# Shaping a minibinder for a Roadblock/LC7 protein

The target is a Roadblock/LC7 family protein from the TACK group.

Target sequence: MEPSGEFESLINDVKNSLGDSLISMKIFTSDGIILYSDSKQSPGEDFLVASFSAMAEISKSISAHLSLKEPSILLLEEGHFILIRRVIRDVILMVNVKGSYEDHLEAIAGILRRLSEFFH

Starting binder: MLSHEELIGDLRRLLEIAQGMNPDASPRVQRRFRRLEREIDRAEDDPDAKPEIEEIYHGILAAV

Here is the predicted structure of the unmutated complex.
């Protein structure tokens, strides 16, 4: 399903869209399977991925009940932000980015669109 | 498709996950989590508190 050349090219495009602002990126499924990670897997990383996967599933359920769009989870820190967002179906993107979310809105929208098209 | 009981339970689980991800949370963040817990408790007693539940939900997501 995921020829390594096409997926690798997509990952490179995403990284280039954020450039030096990109601190880290993960793509995983809602049941916690890591599809891409730019860091070595560790117990702390597994806990974080599992936690965000659970949050994404619970948020889908609550949003559906309240008739709201499914949210992006946005962690605002000093000097950077972490975005966790369902791309399509069970695929979730997590990016850690230098600077403010507002400065990267267009790049993030493009990234989500490209990932959605790839996993369509 | 959630019952009110299920919705409140999901909000509590969401808050618990958010708290577990922030073990070193500052006193300000800890106060925010306690406030959200109280708001959930109040909403549990009122099945018609949909706008309050929406505020709690967004508040939890913003606190992570």
């Amino acid at each position: 399903m995921e020829p390594s050349g096409e997926f690798e090219s997509l990952i490179n495009d995403v990284k280039n869209s954020l450039g030096d602002s990109l601190i880290s990126m993960k793509i995983f499924t809602s049941d916690g399977i890591i599809l891409y990670s730019d860091s070595k897997q560790s117990p702390g990383e597994d806990f974080l991925v599992a936690s965000f996967s659970a949050m994404a599933e619970i948020s889908k359920s609550i949003s559906a009940h309240l008739s709201l769009k499914e949210p992006s989870i946005l962690l605002l820190e000093e000097g950077h932000f972490i975005l966790i967002r369902r791309v399509i179906r069970d695929v979730i993107l997590m990016v850690n980015v230098k600077g403010s979310y507002e400065d990267h809105l267009e790049a993030i929208a493009g990234i989500l669109r490209r990932l959605s098209e790839f996993f369509h | 498709m959630l019952s009110h009981e299920e919705l409140i339970g999901d909000l509590r689980r969401l808050l618990e996950i958010a708290q577990g991800m922030n073990p070193d949370a500052s006193p300000r963040v800890q106060r925010r989590f306690r406030r959200l817990e109280r708001e959930i408790d109040r909403a549990e007693d009122d099945p018609d508190a949909k706008p309050e539940i929406e505020e709690i939900y967004h508040g939890i997501l913003a606190a992570v």

All the effects on binding described here, like the structures behind them, are predicted by a model and not measured in a lab.

## The binder's helices against target I62 and L68

The first design makes the binder swaps D10N/E54K/Y57E, and computed binding goes down sharply. In the parent, the best design so far, helix 3 sets Y57 among target I62, L68 and P71, with hydrogen bonds to target S59 and S63. Putting a charged glutamate in that largely greasy site is a plausible cause, though the other swaps may contribute.

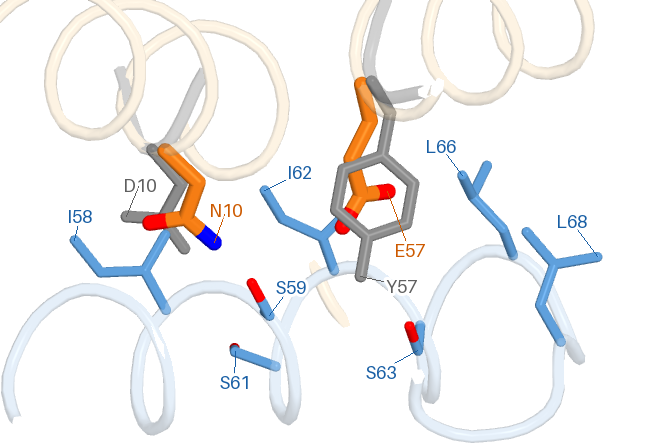
Y57E and D10N on the parent's pose near target I58, I62 and L68, with old side chains gray, new ones orange and target residues blue. In every panel, a dashed line is a polar contact in that particular model; the text counts only contacts that most of the models share.

With K50Y/Y57P/L61A/V64I, computed binding falls far below the parent's. Proline removes the ring at binder position 57 and probably distorts helix 3, while alanine shortens the side chain that met target P71. The model can no longer place the binder reliably.

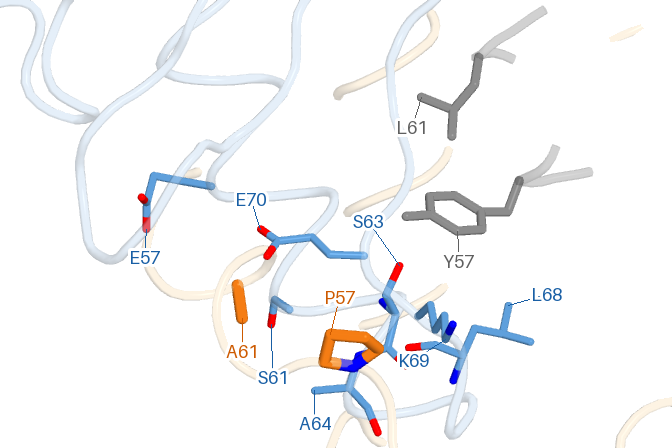
Y57P and L61A on the parent's pose, near target S61, S63 and L68.

Helix 1 receives L7F/L11Y/G20S, and computed binding drops steeply. Both binder leucines rested against target I62, and L7 also reached target H65. Aromatic rings may be too bulky for this close fit.

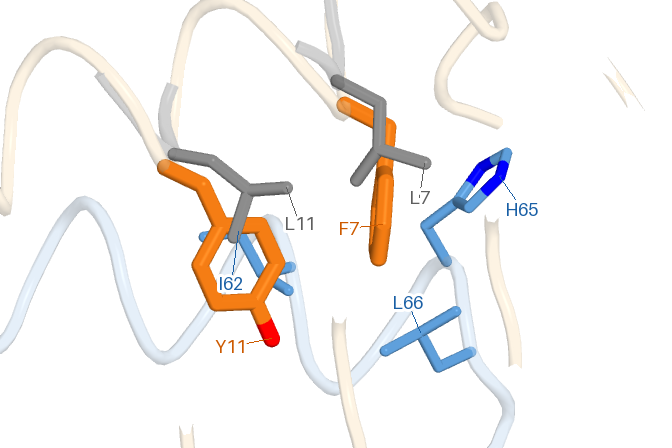
L7F and L11Y on the parent's pose, beside target I62, H65 and L66.

Next comes D10L/E54K/Y57F/V64S, which sends computed binding a long way down. Phenylalanine keeps the ring at binder position 57 but lacks its hydrogen-bonding hydroxyl, and serine replaces the valine that touched target L75. With no dependable model of the new complex, the contacts do not reveal which swap or combination is responsible.

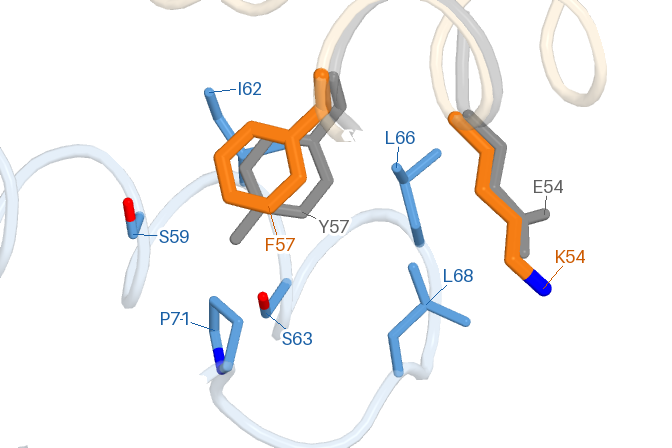
Y57F and E54K on the parent's pose, facing target S59, S63 and L68.

For M1S/L2M/E54Q/L61R, computed binding goes down heavily. Binder L2 lay against target H65 and shared a backbone hydrogen bond with it, while binder L61 leaned on target P71. A long, charged arginine may suit that nonpolar spot poorly, but both ends of the binder change at once.

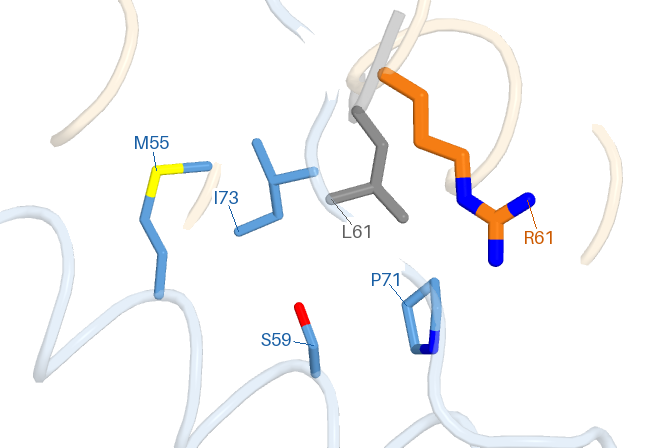
L61R on the parent's pose, near target M55, P71 and I73.

The swaps D10H/L14M/I53G lower computed binding greatly. Binder L14 covered target M55 and I58, and binder I53 met target L66. Methionine is floppier than leucine, and glycine both removes a side chain and tends to loosen a helix, so packing could suffer along either helix.

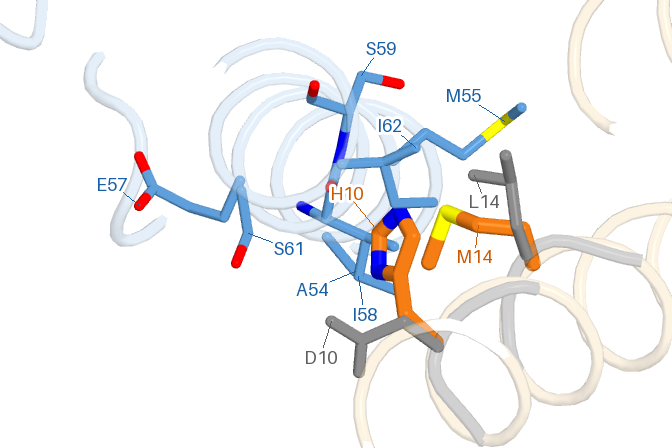
L14M and D10H on the parent's pose, against target M55, I58 and I62.

Under M1L/L11P/E54Y, computed binding plunges. Binder L11 sat within helix 1, touching target I62. Proline cannot donate the backbone hydrogen bond a helix needs, which makes it the likeliest culprit.

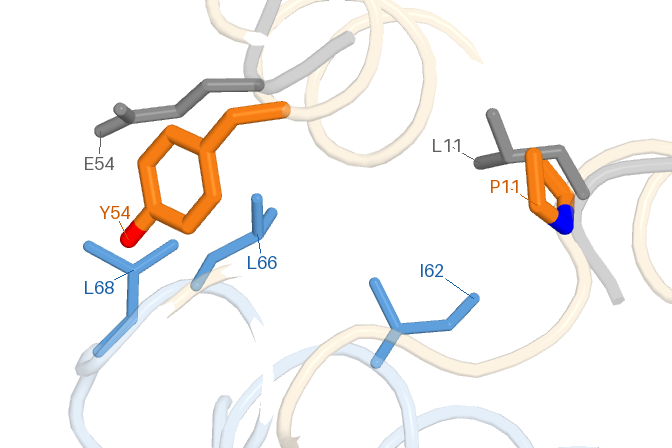
E54Y and L11P on the parent's pose, near target I62, L66 and L68.

## The target's helix and neighboring strand

The next design carries D10L/L61V/A63I. Computed binding goes up sharply, and this becomes the parent. Binder L10 meets target I58 and I62 as the aspartate did, now matching their nonpolar character. The shorter V61 keeps target P71, adds target I73 and forms a backbone-to-backbone hydrogen bond with target L74, perhaps because it lets the chains draw closer.

Binder I63 also reaches target P71, where alanine had no lasting contact. Elsewhere, binder R13 and M21 pick up target I58 and L75 respectively, and binder Y57 gains hydrogen bonding to target S59. No swap can be credited alone.

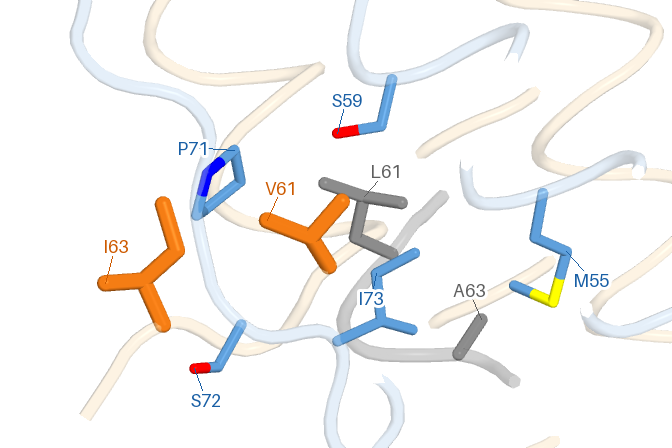
L61V and A63I beside target P71, S72 and I73.

Adding L2W/E54Y to this parent takes computed binding far down. Binder L2 rested on target H65, and binder E54 now lay on target L66. The large rings may crowd these sites, though the predicted complex is too uncertain to show it.

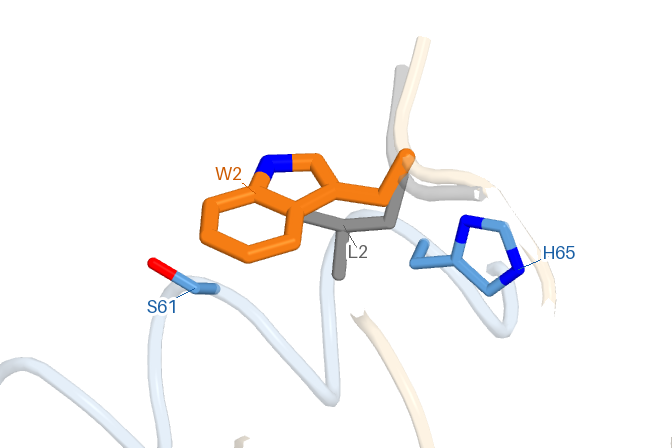
L2W on the parent's pose, near target S61 and H65.

E54Q/Y57L, both in helix 3, brings a large fall in computed binding. The binder's tyrosine spanned target S59, I62, S63, L68 and P71. Leucine is nonpolar but has neither the reach nor the flat face of a ring, so it may leave the site underfilled. The glutamine's share is unknown.

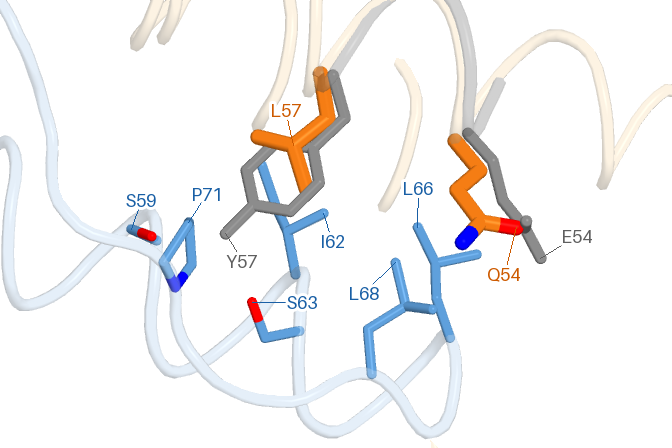
Y57L and E54Q on the parent's pose, among target I62, L66, L68 and P71.

With N22R/Y57F, computed binding goes up, and both swaps are carried forward. In the loop after helix 1, binder N22 only grazed target L75 and E77. Arginine forms a salt bridge with E77 and a hydrogen bond to the backbone of target L76. Binder F57 preserves the tyrosine's packing without its hydrogen bonds, suggesting that the ring matters more than the hydroxyl. The rise comes even though binder I63 lets go of target P71.

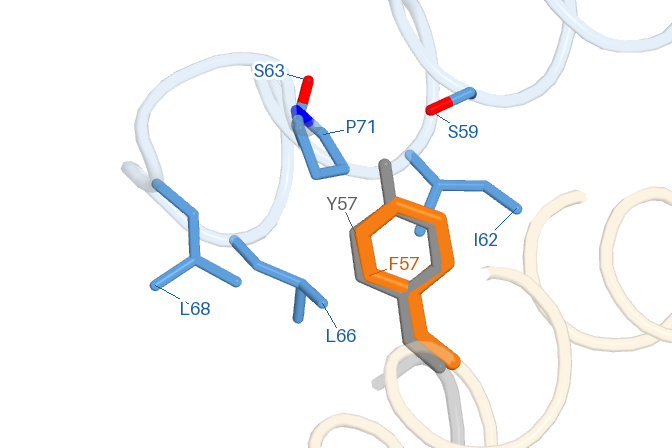
Y57F among target S59, I62, S63, L68 and P71.

## Helix 1 along target S51 to I62

The design L10H/R13K/E54D sees computed binding go down steeply. Binder H10 still touches target I58 and I62, and K13 still meets I58, but histidine is a more polar partner for those isoleucines. On helix 3, the shorter D54 hardly reaches target L66 and L68, and binder F57 loses L68. Poorer cover of both nonpolar patches could explain the fall.

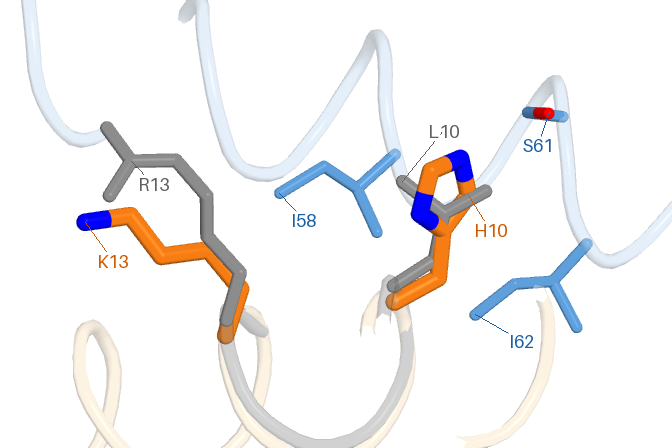
L10H and R13K next to target I58, S61 and I62.

After A18N/G20A/M21L/E54K, computed binding rises, giving a new parent. Binder N18 settles against target M55, which alanine only brushed. L21 keeps the methionine's contacts with target S51 and F52, and K54 keeps the glutamate's with target L66 and L68, presumably through its long hydrocarbon stem. Binder A20 makes no consistent contact but may steady helix 1. Any of these could contribute.

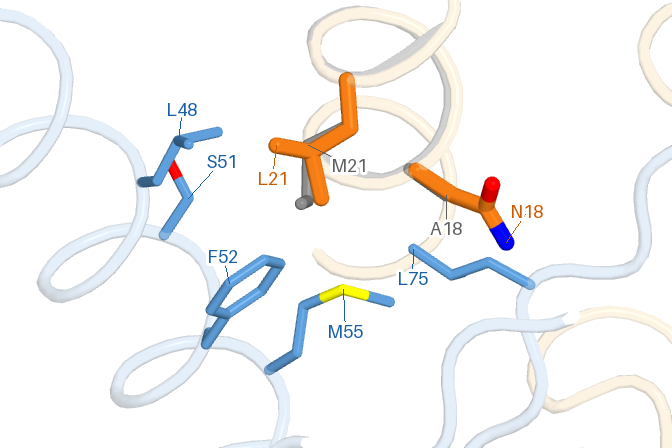
M21L and A18N near target S51, F52 and M55.

## The rim of the interface and the binder's tail

K50E/V64S leaves computed binding about level, so the parent stays. Binder E50 gains a contact with target L66 that lysine lacks in this parent, to no evident benefit. At the binder's last position, neither valine nor serine holds on to the target.

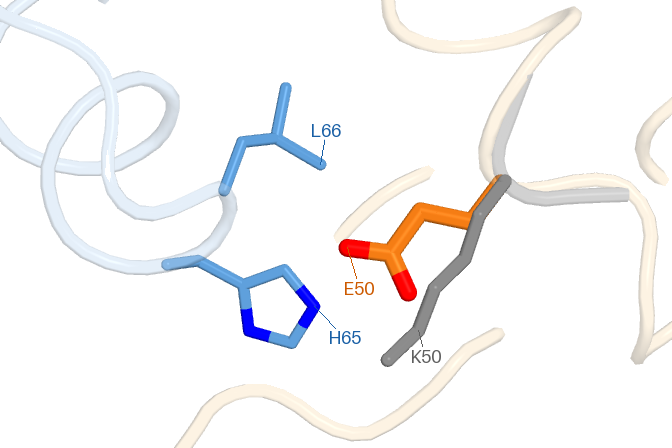
K50E beside target H65 and L66.

With E44K/E55S/V64S, computed binding is essentially unchanged, and the swaps are not kept. Binder positions 44, in helix 2, and 55, in helix 3, have no regular target partner before or after. Binder S64 now touches target L76, apparently adding little.

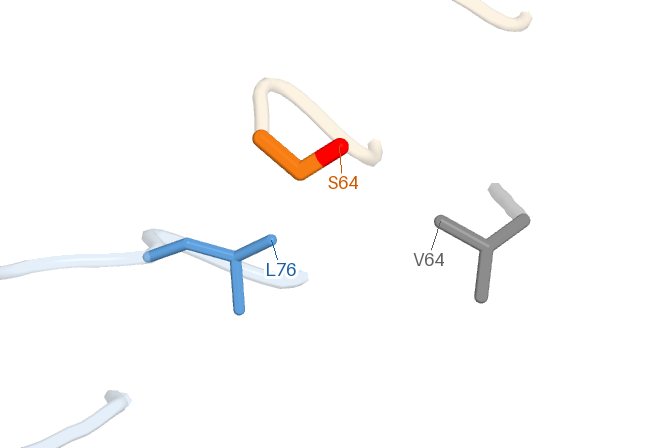
V64S near target L76, with the parent laid onto the new pose.

## The patch around target M55

In helix 1, L14R/I17W drives computed binding sharply down. Binder L14 sat on target M55 and I58, and binder I17 on target S51 and M55. Arginine would probably bury a charge there, and tryptophan may not fit, but there is no trustworthy new structure to tell these explanations apart.

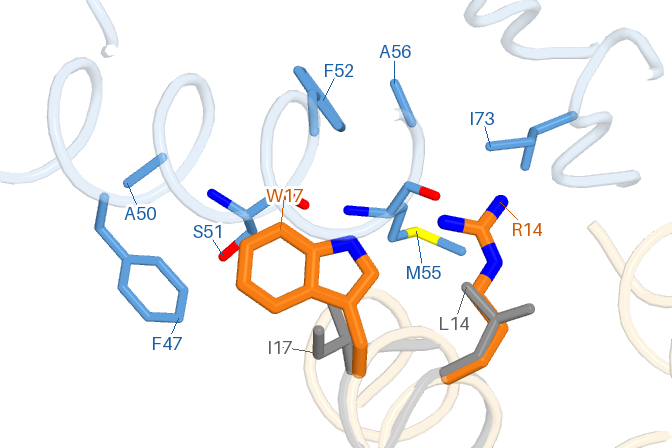
I17W and L14R on the parent's pose, near target S51, F52 and M55.

## The whole interface

The best design overall combines D10L/A18N/G20A/M21L/N22R/E54K/Y57F/L61V/A63I. Its computed binding is far above the starting binder's, and its interface is predicted with confidence.

Its sequence: MLSHEELIGLLRRLLEINQALRPDASPRVQRRFRRLEREIDRAEDDPDAKPEIKEIFHGIVAIV

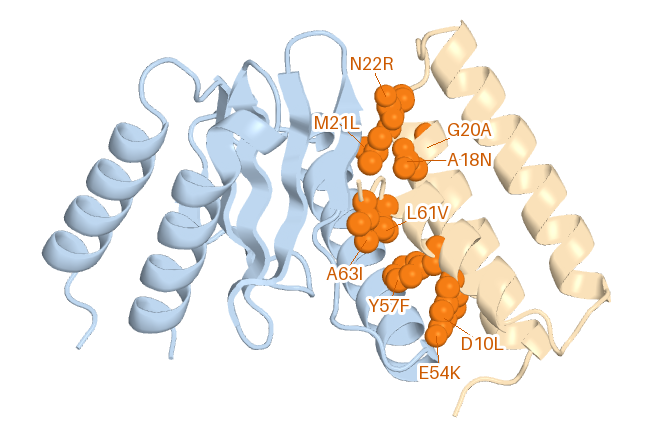
The whole final complex, with the target pale blue, the binder pale orange and side chains that differ from the start as orange spheres.

The predictions favor a stripe of medium-sized nonpolar side chains along binder helix 1. L7, L10, L11, L14, I17 and L21 follow the target helix from S51 through M55, I58 and I62 to H65, with binder L2, R13 and N18 adding to the cover. On helix 3, they favor an aromatic ring at position 57, with or without a hydroxyl, and side chains at 53 and 54 long enough to reach the patch formed by target L66 and L68.

Along the target's strand, the favored design adds polar contacts. A compact valine at binder position 61 fits against target P71 and I73 while its backbone bonds to target L74, and an arginine at binder position 22 pairs with target E77. Binder positions 44, 50, 55 and 64 look tolerant in this setting.

The predictions disfavor designs that put proline or glycine at helical contact positions, bulky rings at binder positions 2, 7, 11 or 17, or charges at 14, 57 or 61. These lessons are inferred from grouped swaps, and context matters: D10L, E54K and Y57F appear together in a design whose computed binding drops sharply, yet all three belong to the best one.